A nanobody against nitrogenase molybdenum-iron protein subunit beta

The target, nitrogenase molybdenum-iron protein subunit beta from Lacrimispora, or possibly one domain of it: MKNQKRKRVGARRKKEYSRREGLHRLLDLVLDINGINRRDHEITGNLPTAFFDFSGHTAAAHMRVYTSGWGSGQDHEWCCDVWEDGDINEAIKQLEKLKFDLRSGANEPT

The starting nanobody: QVQLVESGGGLVQPGGSLRLSCAASGSTFSTNYAGWYRQAPGKQRELVAHINSGGYIYYADSVKGRFTISRDNAKNTVYLQMNSLKPEDTAVYYCNEAKSTIIFKGEVIDSTDNSWGQGTQVTVSS

The site centered on a target strand running from E77 to V82, the following loop with W83, and neighboring H62 and R64. The nanobody's CDR3 paired with this strand through backbone hydrogen bonds, while CDR1 lay against W83 and CDR2 met H62 and R64. Numbering is sequential along each chain, not by an antibody scheme. Every structure and binding outcome here was predicted rather than measured. Each round mutated the baseline, the best nanobody so far.

The first round made T101->V/F104->E in CDR3. T101 had paired its backbone with target D81, and F104 had rested on target E77 and W78. The variant was expected to be a weaker binder and could not be placed reliably. Trading an aromatic ring for a negative charge beside E77 was the likelier cause.

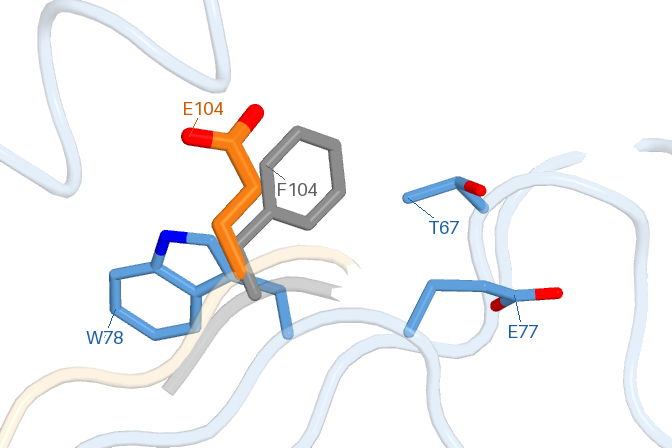
F104->E beside target T67, E77 and W78, with the old side chain gray, the new one orange and target residues blue. These views use one predicted model apiece and draw its polar contacts as dashes; the text follows the consensus of the predictions, so the two can differ.

Y56->M/F104->R replaced the tyrosine lying against target R64 and the same phenylalanine. A weaker binder was expected, with no clear binding mode. Arginine might have complemented E77, but losing either ring could have cost more.

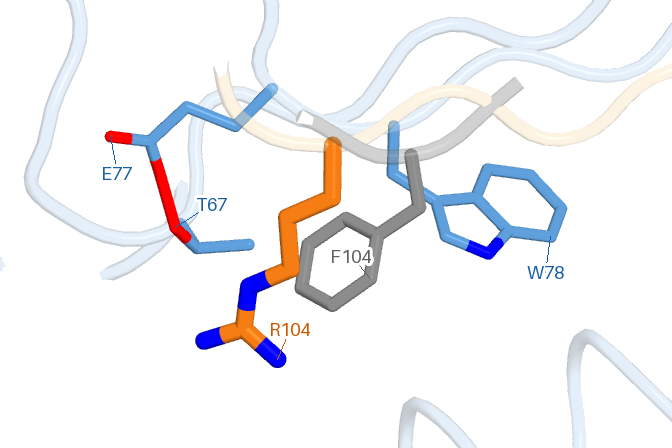
F104->R with target T67, E77 and W78.

Next came S53->N/A98->M. S53 had grazed target S55, T58 and A60, and A98 had grazed target W83. This nanobody was expected to bind more weakly, and its position was uncertain. Methionine may have been too large for the alanine's place.

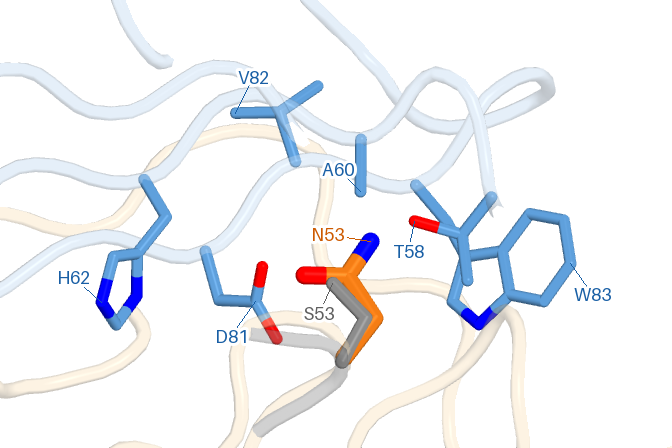
S53->N, overlaid on the earlier pose, with target T58, A60, H62 and W83.

A98->L/T101->S changed that alanine and the threonine paired with target D81. The expectation was a weaker binder, without a dependable pose. Leucine's bulk or serine's weaker preference for strands could have disturbed the pairing.

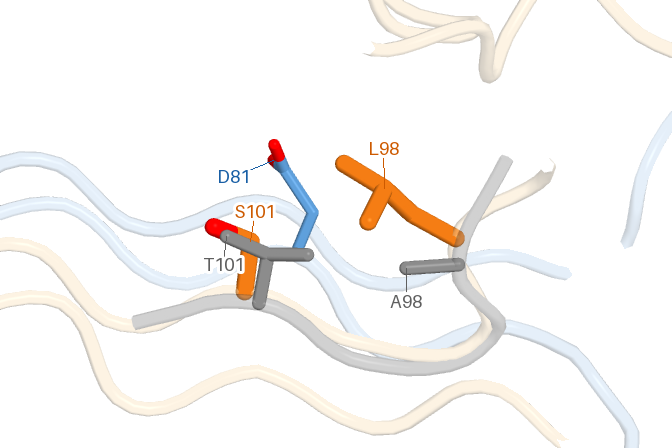
A98->L/T101->S near target D81.

In CDR2, N52->D/Y56->N altered an asparagine that hydrogen-bonded to target H62 and touched D81, along with the tyrosine on target R64. The pair was expected to weaken binding, and no convincing complex emerged. It would have set a carboxylate near D81 and removed a ring suited to lying against arginine.

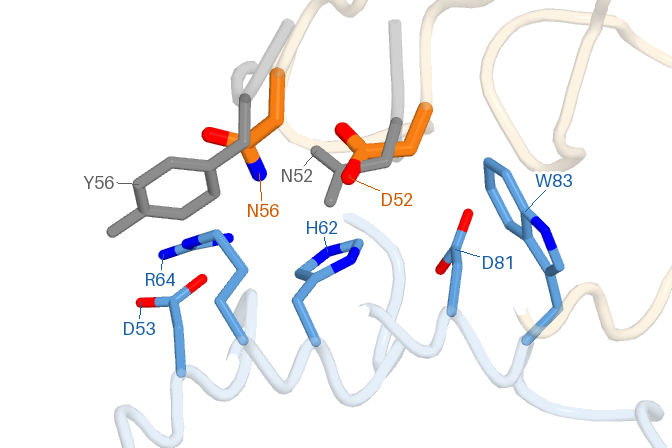
N52->D/Y56->N with target D53, H62, R64 and D81.

T28->L/T101->D combined a CDR1 position lacking steady contact with the partner of target D81. It was expected to give a weaker binder, whose placement was unresolved. Aspartate, a poor strand former, may also have been repelled by D81.

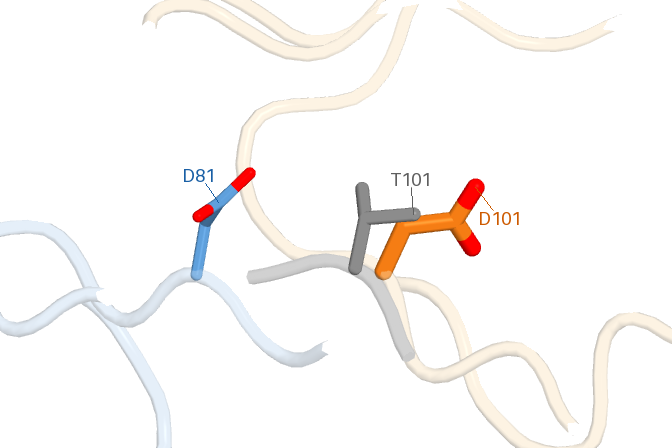
T101->D beside target D81.

Y33->F removed the hydroxyl from a CDR1 ring that had only brushed target D81 and W83. The result was expected to be a stronger binder and became the baseline. F33 packed against target H62, D81, V82 and W83, and the nanobody's H50 gained a hydrogen bond to D81. Without a hydroxyl to bury, the ring probably settled more closely.

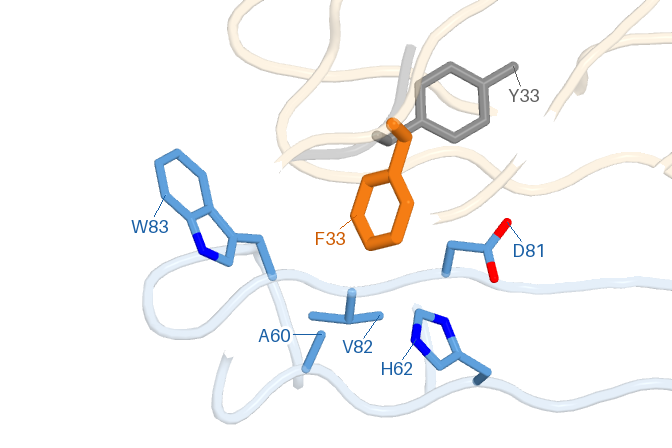
Y33->F among target A60, H62, D81, V82 and W83.

H50->A then removed the histidine bonded to target D81. A far weaker binder was expected, with no trustworthy pose. Alanine could neither bond to the carboxylate nor fill the imidazole's space, and either loss may have mattered.

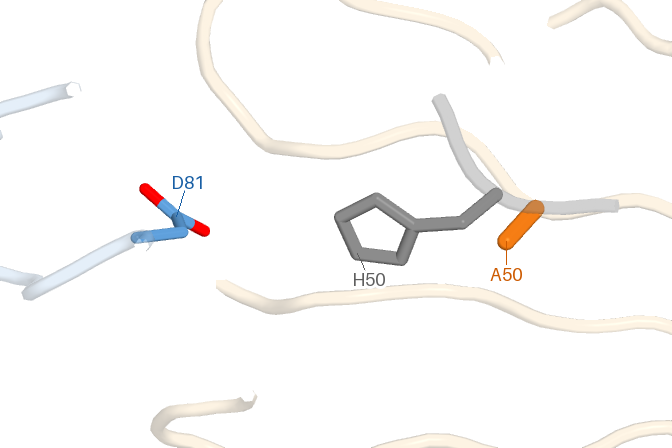
H50->A near target D81.

F33->Y/K99->M restored the hydroxyl to the packed ring and replaced a lysine that paired its backbone with target W83, lay against it and formed a salt bridge with D85. The variant was expected to be a much weaker binder and had no settled position. Tyrosine had already fared worse than phenylalanine, and losing the charge pair may have added to the cost.

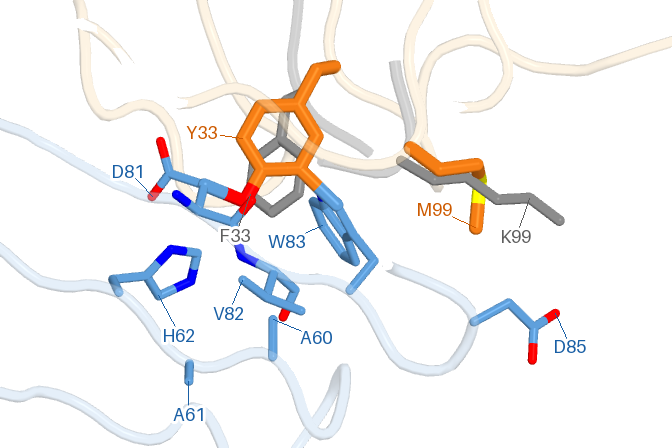
F33->Y/K99->M with target H62, D81, W83 and D85.

I102->L changed a side chain nestled against target W78, C80 and Q94. This too was expected to be a far weaker binder, and it could not be docked with confidence. The two residues are isomers, so shape, or isoleucine's greater preference for strands, probably made the difference.

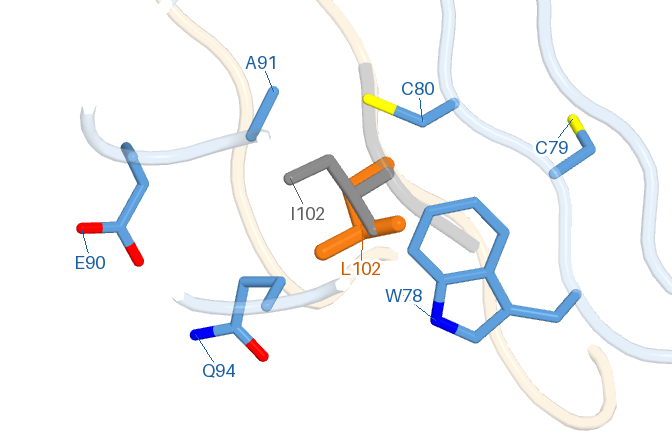
I102->L with target W78, C80 and Q94.

Y58->D/S100->T altered residues resting on target H76 and V82, respectively. Expected to be a stronger binder, it became the baseline. D58 hydrogen-bonded to H76, while T100 kept V82 and bonded to the backbone of target D87. The nanobody's E97 and A98 engaged W83 and its K105 packed against E77, although its T31 and H50 lost hydrogen bonds. Either new polar contact, or threonine's strand-friendly branching, could have helped.

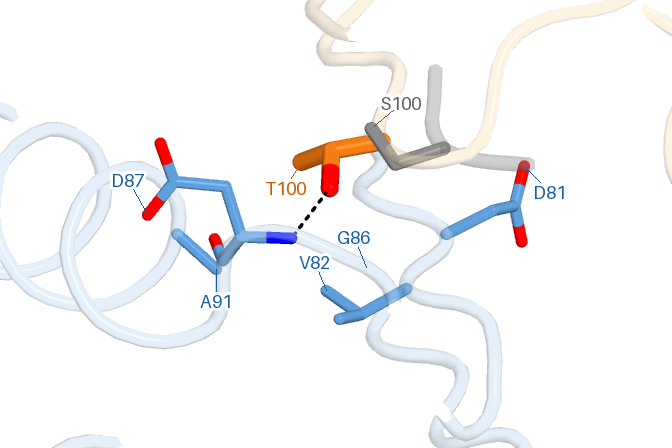
S100->T with target V82, G86 and D87.

S53->T/A98->V followed, with S53 now bonded to target H62 and the backbone of A98 to target W83. Binding was expected to be much weaker, and no reliable complex formed. Either added branch may have crowded its hydrogen bond.

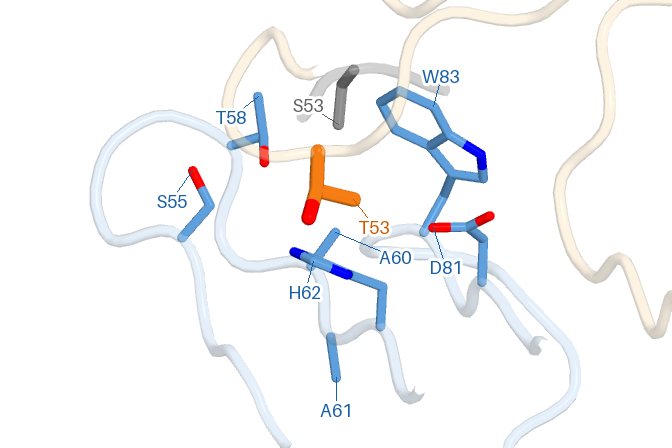
S53->T with target S55, T58, A60 and H62.

T112->K changed a CDR3 residue touching target D87 and E90. It was expected to be about an equal binder, so the baseline stayed. Lysine touched both acids without a salt bridge, and contacts gained elsewhere came with losses. A positive charge seemed to offer little here.

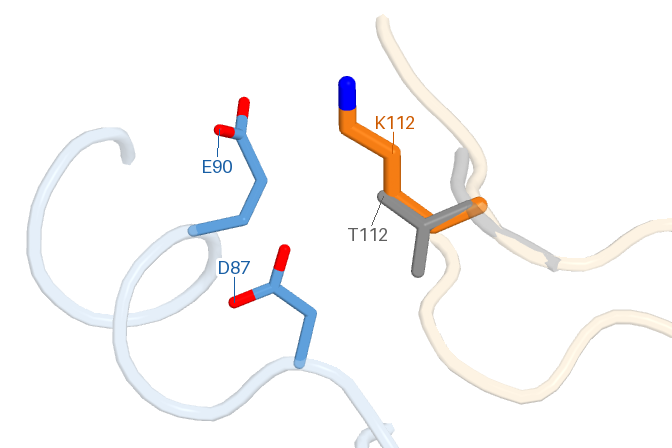
T112->K beside target D87 and E90.

F33->T/T100->S replaced the ring among target H62, D81, V82 and W83 and the threonine contacting target V82 and D87. A far weaker binder was expected, its pose undetermined. Both side chains shrank, and since serine had served at 100 before, the missing ring was the likelier cause.

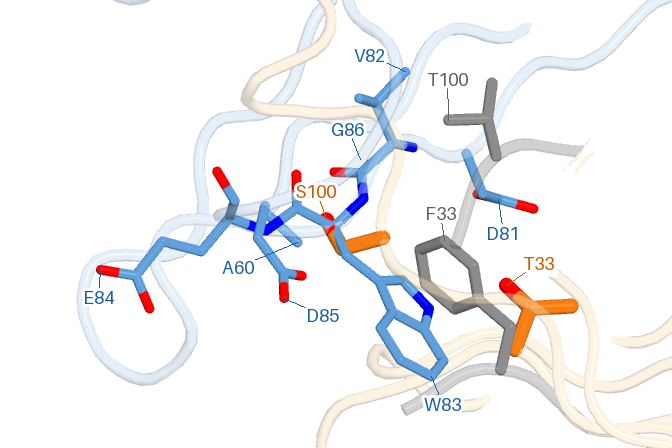
F33->T/T100->S, overlaid on the earlier pose, with target D81, V82 and W83.

In I109->T/D113->Y, the isoleucine had skimmed target W78 and Q94, and the aspartate had no lasting contact. The variant was expected to be a much weaker binder. Neither new residue held the target, and the nanobody's F33, N52 and E97 lost contacts while its S53 gained one. Local contacts did not explain so large a drop, though CDR3 may have changed shape.

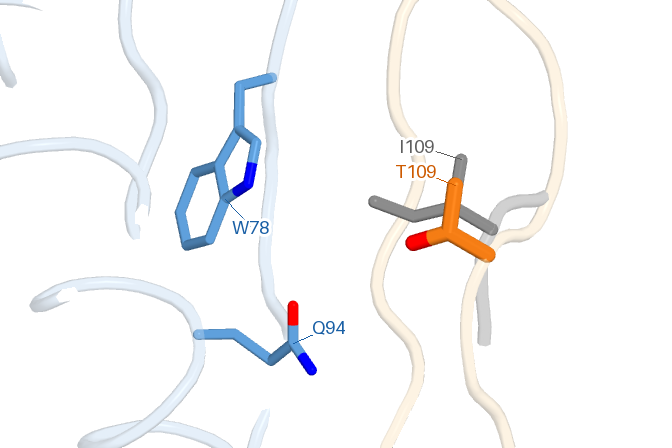
I109->T near target W78 and Q94.

A98->W acted alone on the alanine whose backbone bonded to target W83. It was expected to make a far weaker binder, and no credible pose was found. Every larger residue tried here had appeared in a losing variant, suggesting little room, perhaps within the nanobody itself.

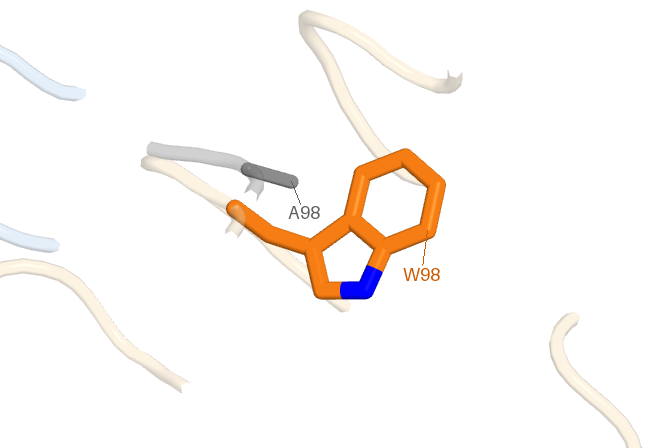
A98->W, with no target residue close enough to be drawn.

S53->Q/T101->V changed the serine bonded to target H62 and the threonine paired with target D81. This combination was expected to be a stronger binder and became the baseline. Q53 packed against target T58 and hydrogen-bonded to it, while V101 kept the backbone pairing and added packing on D81. The nanobody's H50 regained its bond, though its N32, F33 and D110 each lost some contact. Glutamine's reach or valine's fit in a strand may have helped, and valine's success here cast further suspicion on F104->E in the first round.

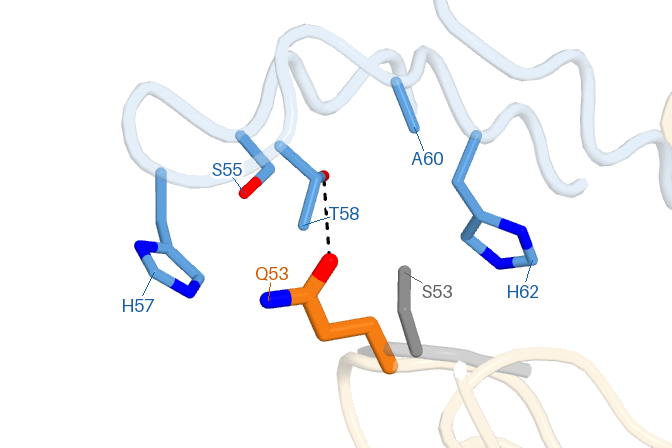
S53->Q with target S55, H57, T58, A60 and H62.

T100->N/V101->H replaced neighbors that held target V82, D87 and D81. The expectation was a much weaker binder, with no secure placement. Losing two consecutive beta-branched residues probably unsettled the strand pairing.

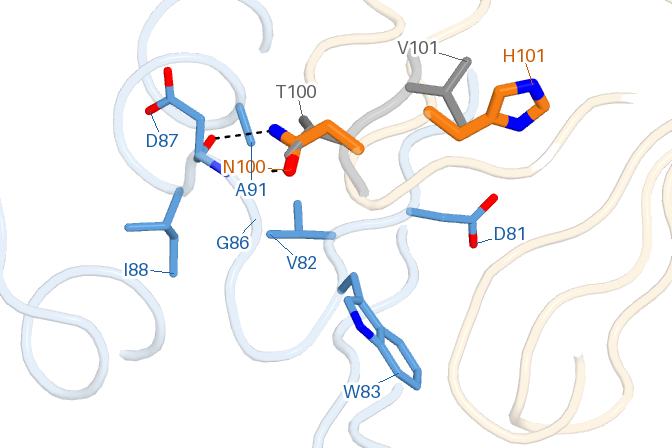
T100->N/V101->H with target D81, V82, W83 and D87.

Q53->S/T112->S shortened the glutamine bonded to target T58 and the threonine against target D87. A far weaker binder was expected. S53 contacted target D81 and W83 instead, S112 only grazed D87, and the nanobody's H50 and N52 lost their bonds to D81. This suggested that glutamine mattered, although the change at 112 could have shared the blame.

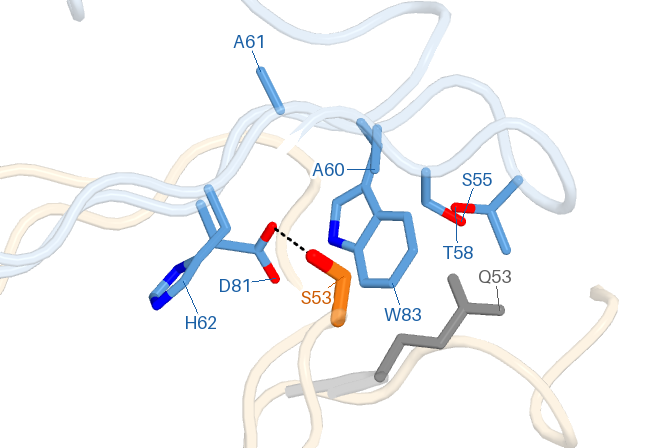
Q53->S with target T58, H62, D81 and W83.

The best design carried Y33->F/S53->Q/Y58->D/S100->T/T101->V. It had a confidently modeled interface and was expected to be a far stronger binder than the start.

Its sequence: QVQLVESGGGLVQPGGSLRLSCAASGSTFSTNFAGWYRQAPGKQRELVAHINQGGYIDYADSVKGRFTISRDNAKNTVYLQMNSLKPEDTAVYYCNEAKTVIIFKGEVIDSTDNSWGQGTQVTVSS

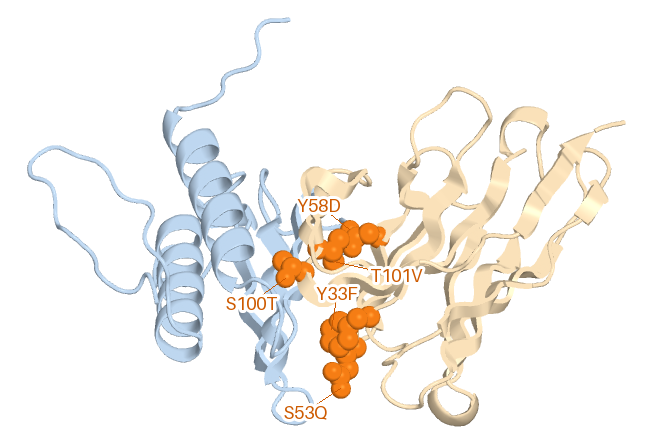
The final complex, with the target pale blue, the nanobody pale orange and side chains that differ from the start as orange spheres.

The predictions favored a CDR3 that paired its backbone with target E77, C79, D81 and W83. Along it they preferred a small residue at 98, lysine at 99 for target D85, beta-branched residues at 100 to 102, and phenylalanine at 104 against target W78. Around target D81 they favored the nanobody's F33 for packing and its H50 and N52 for hydrogen bonds. The nanobody's Q53, Y56, D58 and K64 completed the interface at target T58, R64, H76 and D75, respectively.

They disfavored bulk at 98, a hydroxyl on the ring at 33, alanine at 50 and even leucine at 102. On the less certain evidence of paired mutations, they also argued against acids facing target E77 or D81 and against removing the rings at 33, 56 and 104.